Scientist: What surface of the target does this antibody cover?

Colleague: It covers a patch of strands and adjoining loops on a bacterial VOC domain-containing protein, where hydrophobic side chains lie among charged ones. All structures and binding effects here come from computational prediction, with no laboratory measurement behind them.

Scientist: The target sequence is: MSLPADATAIAFILTRDRAVSDAFYRDTLGLPFVVDDGFGAVFDLNCATLRVTHVPDHAAGGHPVLGWRVADIRATIVALKAKGVEMTVYPGMGQDGDGVWTSPDGKAQVAFFTDPDGNVLSLTQD

The starting antibody Fv, numbered sequentially along each chain, is: VH: QVQLQQSGPRLVRPSQTLSLTCAISGDSVNSEFQSWSWIRQSPSRGLEWLGRTLYHYKWKNDYAVSVKSRITVNPDTSRNQFTLQLNSVTPEDTALYYCARPLGGGFGGLYAFAYWGQGTLVTVSS VL: QSALTQPASVSGSPGQSITISCTGTSSDPLGIRLVSWYQQHPDKAPKVLLYEANKRPSGVSSRFSGSKSGNTASLTISGLQAEDQADYHCSSLEKDSKFVFGGGTKLTVL

Predicted complex (target, then binder):
């Protein structure tokens, strides 16, 4: 076992614009802000920590970099839409009208959205 | 091993500028995830953090509200040092001045001052 | 403004355990998990004892321990020794990247 069992996770979100990204995670997603430590904005991620860090040339990838397991994905999508966040639709994936993909066995539901830098975020109900 | 060596005058007249230098060995003033602070101590106010400089794609400074209008902290990469300038001093600025660096590294190491200069007692008197 | 409150003095006898508190206001954006503790002997620079409320840097005795509850962090010194007689300071990082220190606590070993 290389990592201690009691180690806690730190997630990193990279941004070209701290002011815009900080506002998204703080105000749009409603994450509790902890501190700006000079190298990044630190948010509470329920048992983990999120660090939003400036990288001048950041280019977002096409795959999820941070996701949340939620009890009610459709209610969560409605709440996000009220804040101006739309789910990402990928042609050919088989998402429904809410942007939700349901696994072939029906047990998992997933939706995707992006932050202001285009970092892909996800919601999962299973 | 990191060492901090202070220099500068010990007597300054009221209304003049207090200037101190902190020379760094065993580290670089522009190291990532490091910051460089000035802290002073007096019997009436105890330990008082004054300000810092750090490099994260550009130089950034943070100053205590109490001195923000009068303070400048400048890095010097060519000499591997950083300086304090405190303008318009009064006898209330008489204190023992320290330069300091945190433990370093990620999250928790950015908040604990582990490396201190030897201290410089600066008297502001006519 | 956020401030860190420490008792002005504490005392104990050799071999006892003592505790020094560091209390933030209800408006402290950092909470107690970012509190650091320092020991300072006369004519010496402060020495960090704990960071993140309860973590010890390499070389610090396990007699020094930290805890947190609500907006209060505590430093506990077990097995008190004469050389523990010193000033003790807490510090925290405020929301806007500014460091703040408590007023300090003088520990007298009787």
């Amino acid at each position: 076992m290389s990592l201690p069992a009691d180690a806690t996770a730190i997630a990193f979100i990279l941004t070209r614009d701290r002011a815009v990204s900080d506002a998204f995670y703080r105000d749009t997603l409603g994450l509790p802000f902890v501190v700006d430590d000079g190298f990044g904005a630190v948010f509470d991620l329920n048992c983990a920590t999120l660090r939003v860090t400036h990288v001048p040339d950041h280019a977002a990838g096409g795959h999820p970099v941070l996701g949340w397991r939620v009890a009610d994905i459709r209610a969560t999508i409605v709440a996000l839409k009220a804040k101006g966040v739309e789910m990402t639709v990928y042609p050919g994936m088989g998402q429904d009208g809410d942007g939700v993909w349901t696994s072939p066995d029906g047990k998992a539901q997933v939706a995707f959205f992006t932050d202001p830098d285009g970092n892909v975020l996800s919601l999962t109900q299973d | 091993q990191v060492q901090l060596q202070q220099s500068g005058p010990r007597l300054v007249r009221p209304s003049q500028t207090l200037s101190l230098t902190c020379a760094i060995s065993g580290d670089s003033v522009n190291s990532e995830f490091q910051s460089w602070s000035w802290i002073r101590q007096s019997p009436s106010r105890g330990l008082e953090w004054l300000g810092r400089t750090l490099y994260h794609y550009k130089w950034k400074n943070d100053y205590a509200v109490s001195v923000k209008s009068r303070i400048t902290v400048n890095p010097d990469t060519s000499r591997n040092q950083f300086t304090l300038q405190l303008n318009s001093v009064t006898p209330e600025d008489t204190a023992l001045y320290y330069c300091a660096r945190p433990l370093g590294g990620g999250f928790g190491g950015l908040y604990a001052f582990a490396y201190w200069g030897q201290g410089t007692l600066v008297t502001v008197s006519s | 403004q956020s401030a860190l409150t420490q008792p002005a003095s504490v005392s104990g006898s050799p071999g006892q355990s003592i505790t020094i508190s560091c209390t933030g206001t209800s408006s402290d954006p950092l909470g107690i998990r970012l509190v650091s503790w320092y020991q300072q002997h006369p004519d010496k620079a402060p020495k960090v004892l704990l960071y993140e409320a309860n973590k010890r840097p390499s070389g610090v005795s396990s007699r020094f321990s930290g805890s947190k509850s609500g907006n209060t962090a505590s430093l506990t010194i077990s097995g008190l020794q004469a050389e523990d007689q010193a000033d003790y300071h807490c510090s925290s990082l405020e929301k806007d990247s500014k460091f703040v220190f408590g007023g300090g606590t003088k520990l007298t070993v009787l």

The first trial changes heavy leucine 54 to alanine, heavy tyrosine 111 to glutamine, light aspartate 96 to serine and light serine 97 to aspartate. What happens?

Colleague: Computed binding goes down sharply. Originally, heavy Leu54 rests against target Gly38 and Phe39, and heavy Tyr111 against target Asp37. Light Asp96 grazes target Asp36, whose backbone hydrogen-bonds with light Ser97. The variant has no reliable placement. Lost packing or a new charge near the target's aspartates could be responsible, but no single substitution can be blamed.

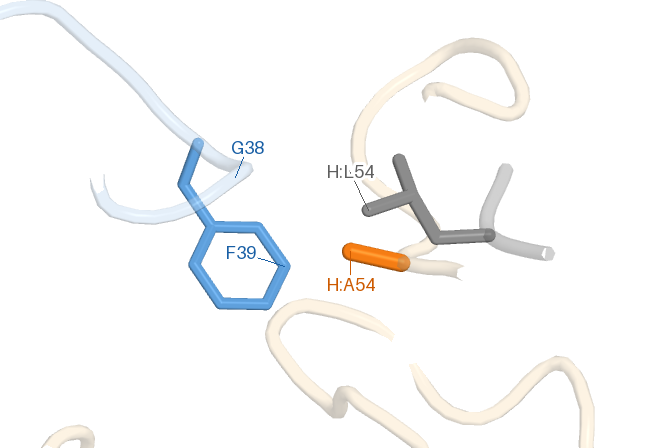
Heavy leucine 54 to alanine is shown by target Gly38 and Phe39, with the old side chain gray, the new one orange and the target's residues blue. Only one of the repeated predictions is pictured each time, with dashes for its possible hydrogen bonds; only those that persist from model to model count as bonds in the text.

Scientist: Back on the starting design, what about heavy glutamine 34 to isoleucine?

Colleague: It is predicted to weaken binding greatly. Heavy Gln34 only brushes target Phe39, yet with isoleucine the complex becomes uncertain. That faint contact doesn't explain so large a loss.

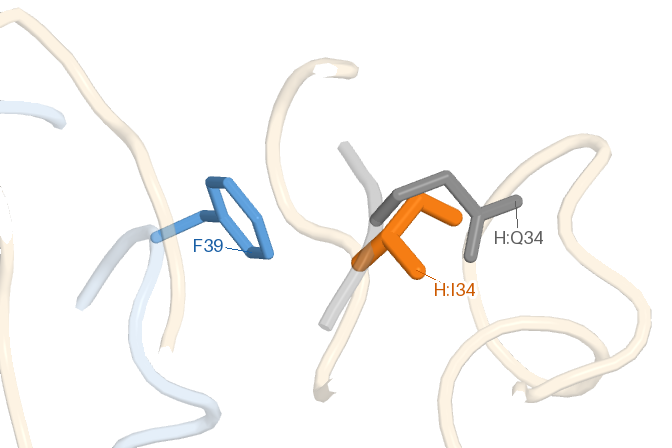
Heavy glutamine 34 to isoleucine is overlaid on the earlier pose beside target Phe39.

Scientist: And heavy tyrosine 57 to lysine?

Colleague: Predicted binding is much reduced. The tyrosine lies against target Val55 and Pro56, while the lysine variant has no dependable pose. A broad ring probably covers this nonpolar loop better than a flexible, charged chain.

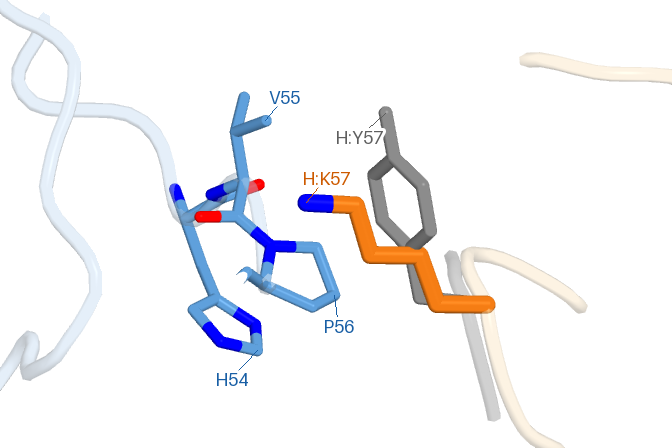
Heavy tyrosine 57 to lysine is overlaid on the earlier pose near target His54, Val55 and Pro56.

Scientist: What does heavy leucine 54 to threonine do?

Colleague: Computed binding falls steeply, and the antibody can't be placed with confidence. Threonine is shorter and more polar, so it plausibly fails to replace leucine's packing over target Gly38 and Phe39.

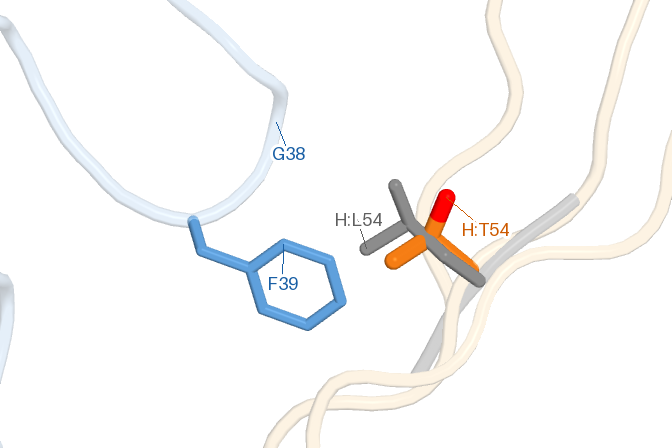
Heavy leucine 54 to threonine is overlaid on the earlier pose by target Gly38 and Phe39.

Scientist: How about heavy histidine 56 to asparagine?

Colleague: Predicted binding is reduced. Heavy His56 both leans on target Phe39 and hydrogen-bonds to the backbone of target His54. Asparagine can form hydrogen bonds but lacks the ring, which may be what matters, though its contacts are too uncertain to read.

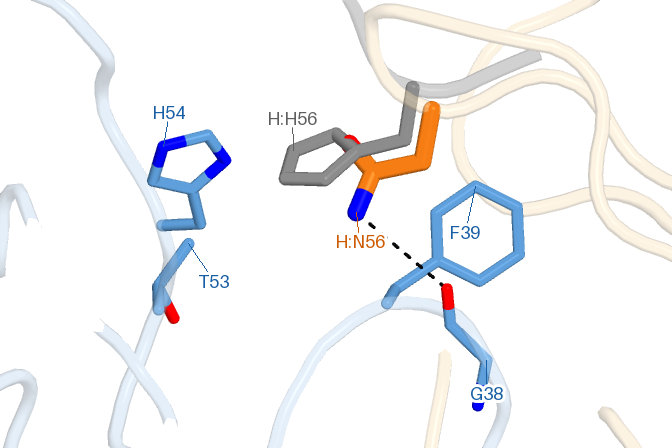
Heavy histidine 56 to asparagine appears with target Gly38, Phe39, Thr53 and His54.

Scientist: What comes of heavy leucine 54 to isoleucine?

Colleague: This substitution is predicted to weaken binding severely, leaving no trustworthy pose. Isoleucine matches leucine in size and hydrophobicity but, like threonine, branches next to the backbone. I infer that the fit against target Gly38 and Phe39 depends on leucine's shape. The starting sequence remains the working design.

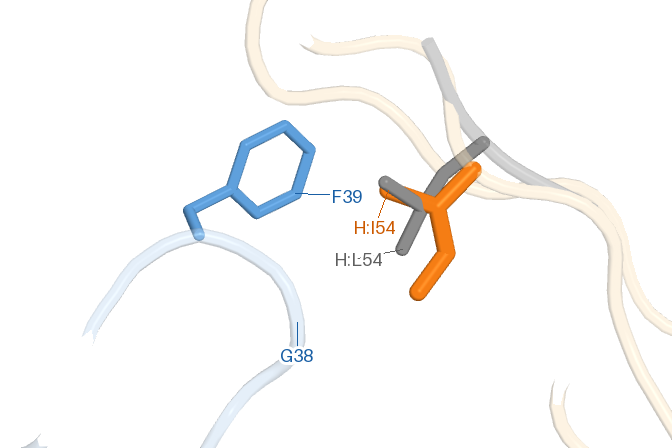
Heavy leucine 54 to isoleucine is overlaid on the earlier pose by target Gly38 and Phe39.

Scientist: And light glutamate 94 to glutamine?

Colleague: Computed binding goes up, and this becomes the working design. Both side chains merely skim target Val35, so the contacts don't explain the gain. Removing a negative charge may ease repulsion from the stretch carrying target Asp36 and Asp37.

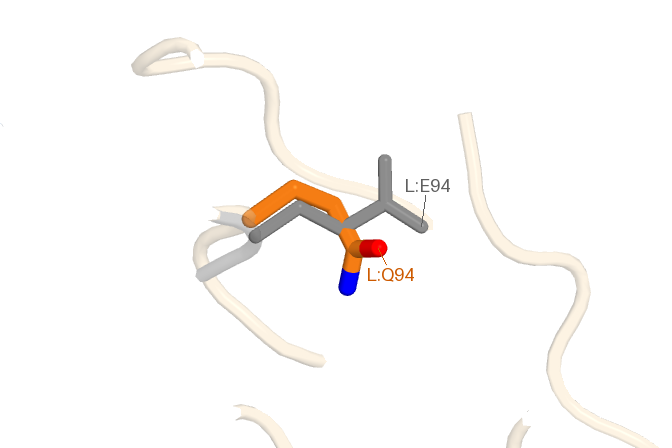
Light glutamate 94 to glutamine is shown with no target residue close enough to draw.

Scientist: What happens with heavy leucine 110 to alanine?

Colleague: Predicted binding is reduced, so the working design keeps leucine. There it sits against target Asp37 and Phe39, whereas alanine hardly reaches Asp37. Heavy Tyr111 gains a hydrogen bond to the backbone of target Asp36, but heavy Arg52 loses its bond to the backbone of target Asp37. The losses seem to outweigh the gain.

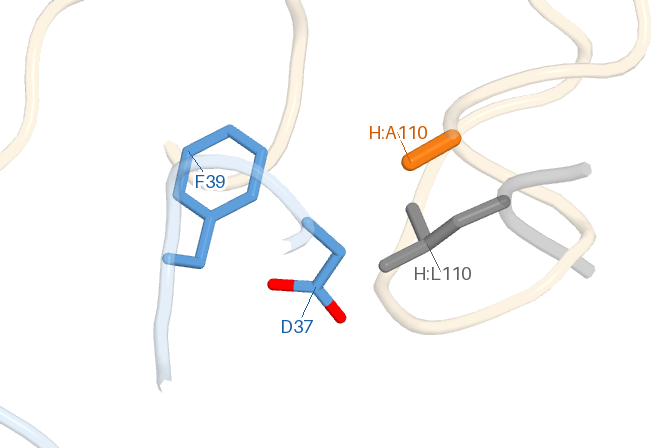
Heavy leucine 110 to alanine appears beside target Asp37 and Phe39.

Scientist: How does light glycine 31 to aspartate fare?

Colleague: It is predicted to strengthen binding and is carried forward. Glycine has no lasting target contact, but aspartate settles against target Val34, as light Arg33 now does too. Heavy Phe107 trades target Val42 for Phe12, heavy Tyr111 gains a hydrogen bond to target Asp37, and heavy Leu110 loses its packing there. The benefit may come from this wider adjustment more than from the charge itself.

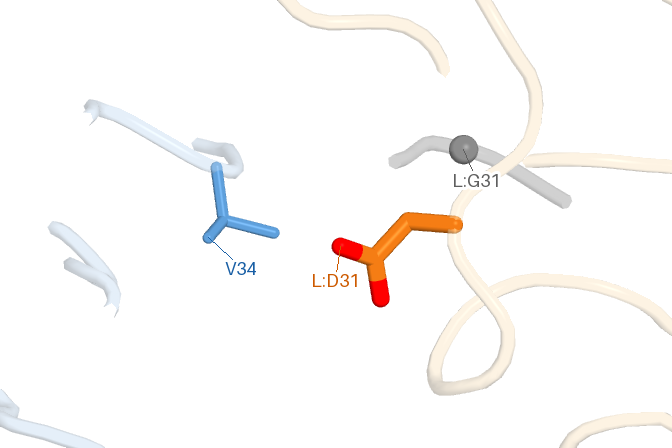
Light glycine 31 to aspartate is shown by target Val34, with the old binder laid onto the new pose.

Scientist: And light asparagine 54 to serine?

Colleague: Predicted binding is essentially unchanged, and the substitution isn't kept. Neither residue steadily engages the target. Light Arg33 loses its packing against target Val34, which suggests that this contact is dispensable here.

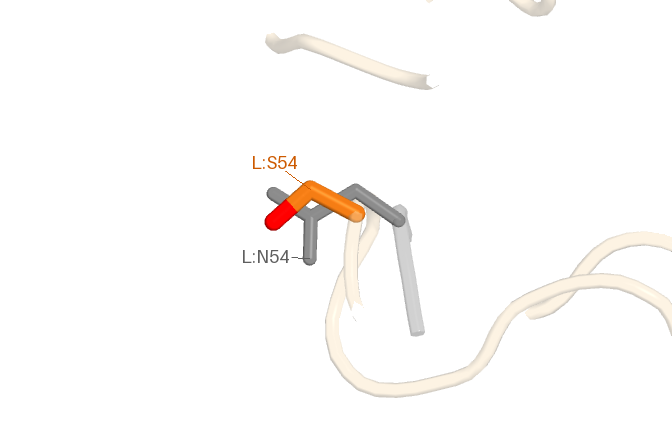
Light asparagine 54 to serine is shown with no target residue near enough to draw.

Scientist: What about combining heavy arginine 52 to leucine, heavy phenylalanine 107 to leucine, light arginine 33 to asparagine and light leucine 93 to tyrosine?

Colleague: Computed binding drops a long way. In the working design, heavy Arg52 bonds to the backbone of target Asp37, and heavy Phe107 nestles against target Ile10, Phe12 and Arg51. Light Arg33 touches target Val34, forms a salt bridge with Asp44 and hydrogen-bonds to Thr49, while light Leu93 covers target Val35 and Asp37.

The variant sits differently. Heavy Leu52 and light Tyr93 meet target Pro91, heavy Leu107 grazes target Thr88 and Thr114, and light Asn33 has no stable partner. Losing the arginines may remove polar anchors, but the trial doesn't separate the effects.

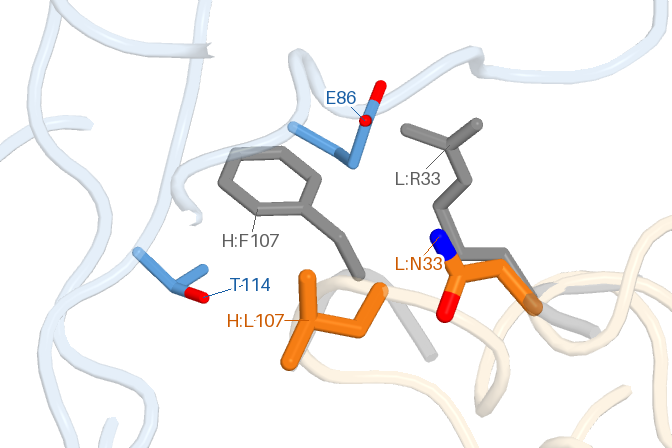
Light arginine 33 to asparagine and heavy phenylalanine 107 to leucine appear with target Glu86 and Thr114, with the old binder laid onto the new pose.

Scientist: And heavy tyrosine 57 to serine, heavy phenylalanine 107 to tyrosine, light aspartate 31 to glycine and light arginine 33 to glutamate together?

Colleague: Predicted binding is greatly reduced, with no credible pose, so the working design stands. The ring against target Val55 and Pro56 disappears, as does the aspartate against target Val34. A hydroxyl is added to the ring by target Ile10 and Phe12, and the salt-bridge partner of target Asp44 turns negative. Any of these could contribute.

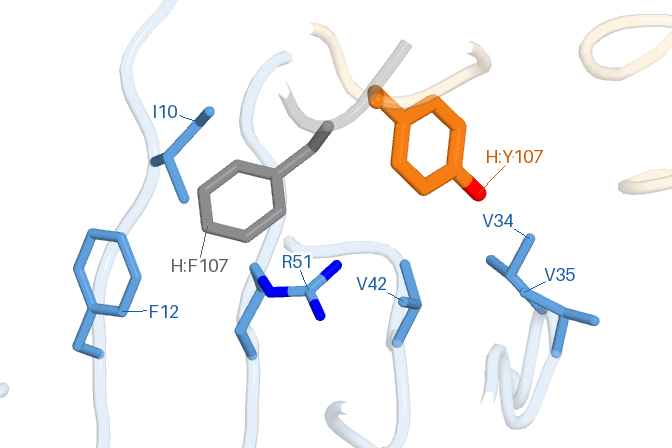
Heavy phenylalanine 107 to tyrosine is overlaid on the earlier pose among target residues including Ile10, Phe12 and Arg51.

Scientist: What does heavy arginine 52 to asparagine do alone?

Colleague: It is predicted to weaken binding markedly, and the placement becomes unreliable. Asparagine is probably too short to reproduce arginine's hydrogen bond to the backbone of target Asp37, and it offers that acidic region no positive charge. Arginine stays.

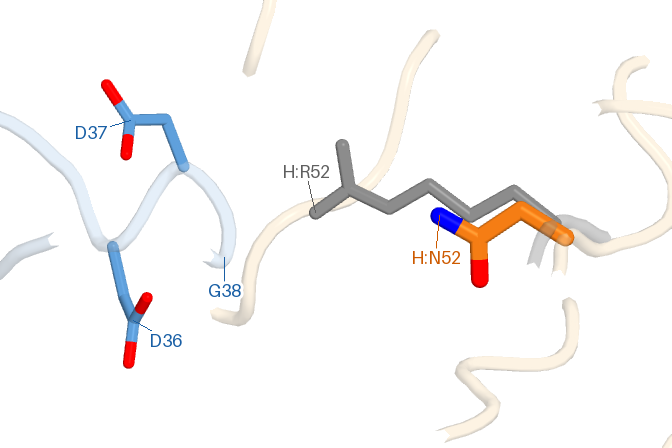
Heavy arginine 52 to asparagine is overlaid on the earlier pose near target Asp36, Asp37 and Gly38.

Scientist: What about heavy lysine 58 to glutamate, heavy phenylalanine 107 to leucine, heavy leucine 110 to alanine and light phenylalanine 99 to tryptophan?

Colleague: Predicted binding is improved, and all four are kept. Heavy Leu107 retains target Phe12 but gives up Ile10 and Arg51, and heavy Ala110 no longer reaches target Phe39. Heavy position 58 and light position 99 have no persistent target contact before or after.

Elsewhere, the backbone of heavy Gly106 gains a hydrogen bond to target Arg51, and light Lys95 gains bonds to the backbone of target Phe33 and Asp36. Heavy Lys60 is no longer close to the like charge of target Arg18. Against that, light Asp31 loses target Val34, and light Arg33 loses target Thr49. The new bonds and lower repulsion may explain the gain, but no substitution earns individual credit. Heavy Ala110 alone lowers computed binding in the earlier trial, so its cost may be offset or depend on context.

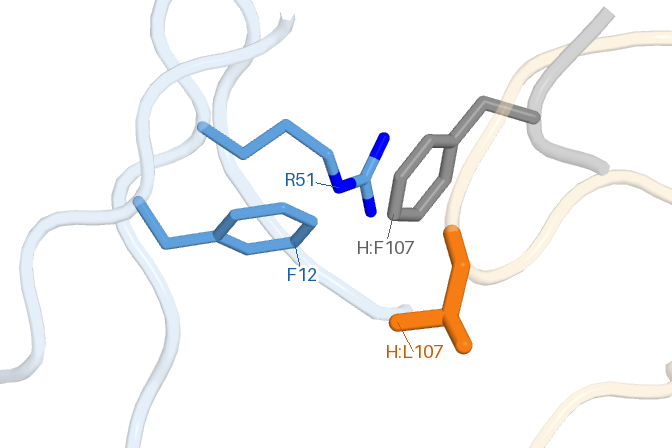
Heavy phenylalanine 107 to leucine appears by target Phe12 and Arg51, with the old binder laid onto the new pose.

Scientist: Which design comes out best overall?

Colleague: That one, with predicted binding far better than at the start. It carries heavy Glu58, Leu107 and Ala110, and light Asp31, Gln94 and Trp99.

Its sequence is: VH: QVQLQQSGPRLVRPSQTLSLTCAISGDSVNSEFQSWSWIRQSPSRGLEWLGRTLYHYEWKNDYAVSVKSRITVNPDTSRNQFTLQLNSVTPEDTALYYCARPLGGGLGGAYAFAYWGQGTLVTVSS VL: QSALTQPASVSGSPGQSITISCTGTSSDPLDIRLVSWYQQHPDKAPKVLLYEANKRPSGVSSRFSGSKSGNTASLTISGLQAEDQADYHCSSLQKDSKWVFGGGTKLTVL

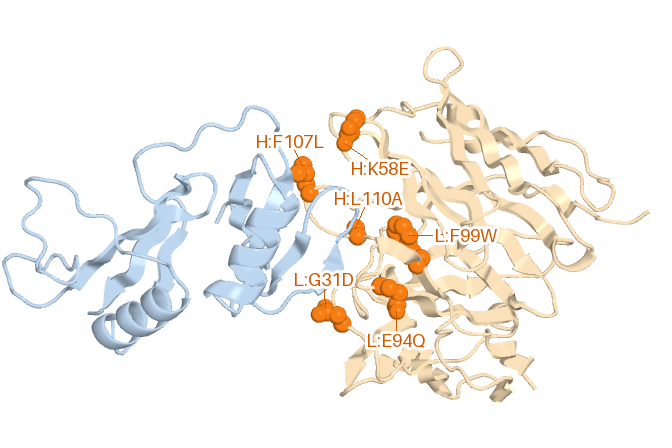
The whole final complex shows the target in pale blue and the binder in pale orange, with side chains that differ from the start as orange spheres.

Scientist: So what does this target want from a binder?

Colleague: On the heavy chain, the predictions favor well-shaped packing against the target's loops: leucine at 54 over target Gly38 and Phe39, histidine at 56 bridging target Phe39 and the His54 backbone, and tyrosine at 57 on target Val55 and Pro56. Heavy Tyr111 engages target Asp37, and a hydrophobic residue at heavy 107 meets target Phe12.

On the light chain, they favor Leu34 and Leu93 along target Val34 and Val35, Arg33 paired with target Asp44, Lys95 and Ser97 bonding to the target's backbone, and neutral glutamine over glutamate at 94.

They argue against threonine or isoleucine at heavy 54, isoleucine at heavy 34, and giving up the rings at heavy 56 and 57. They also favor keeping heavy Arg52, although its hydrogen bond is not among the final contacts. Replacing light Arg33 looks risky too, but that evidence comes only from combined substitutions.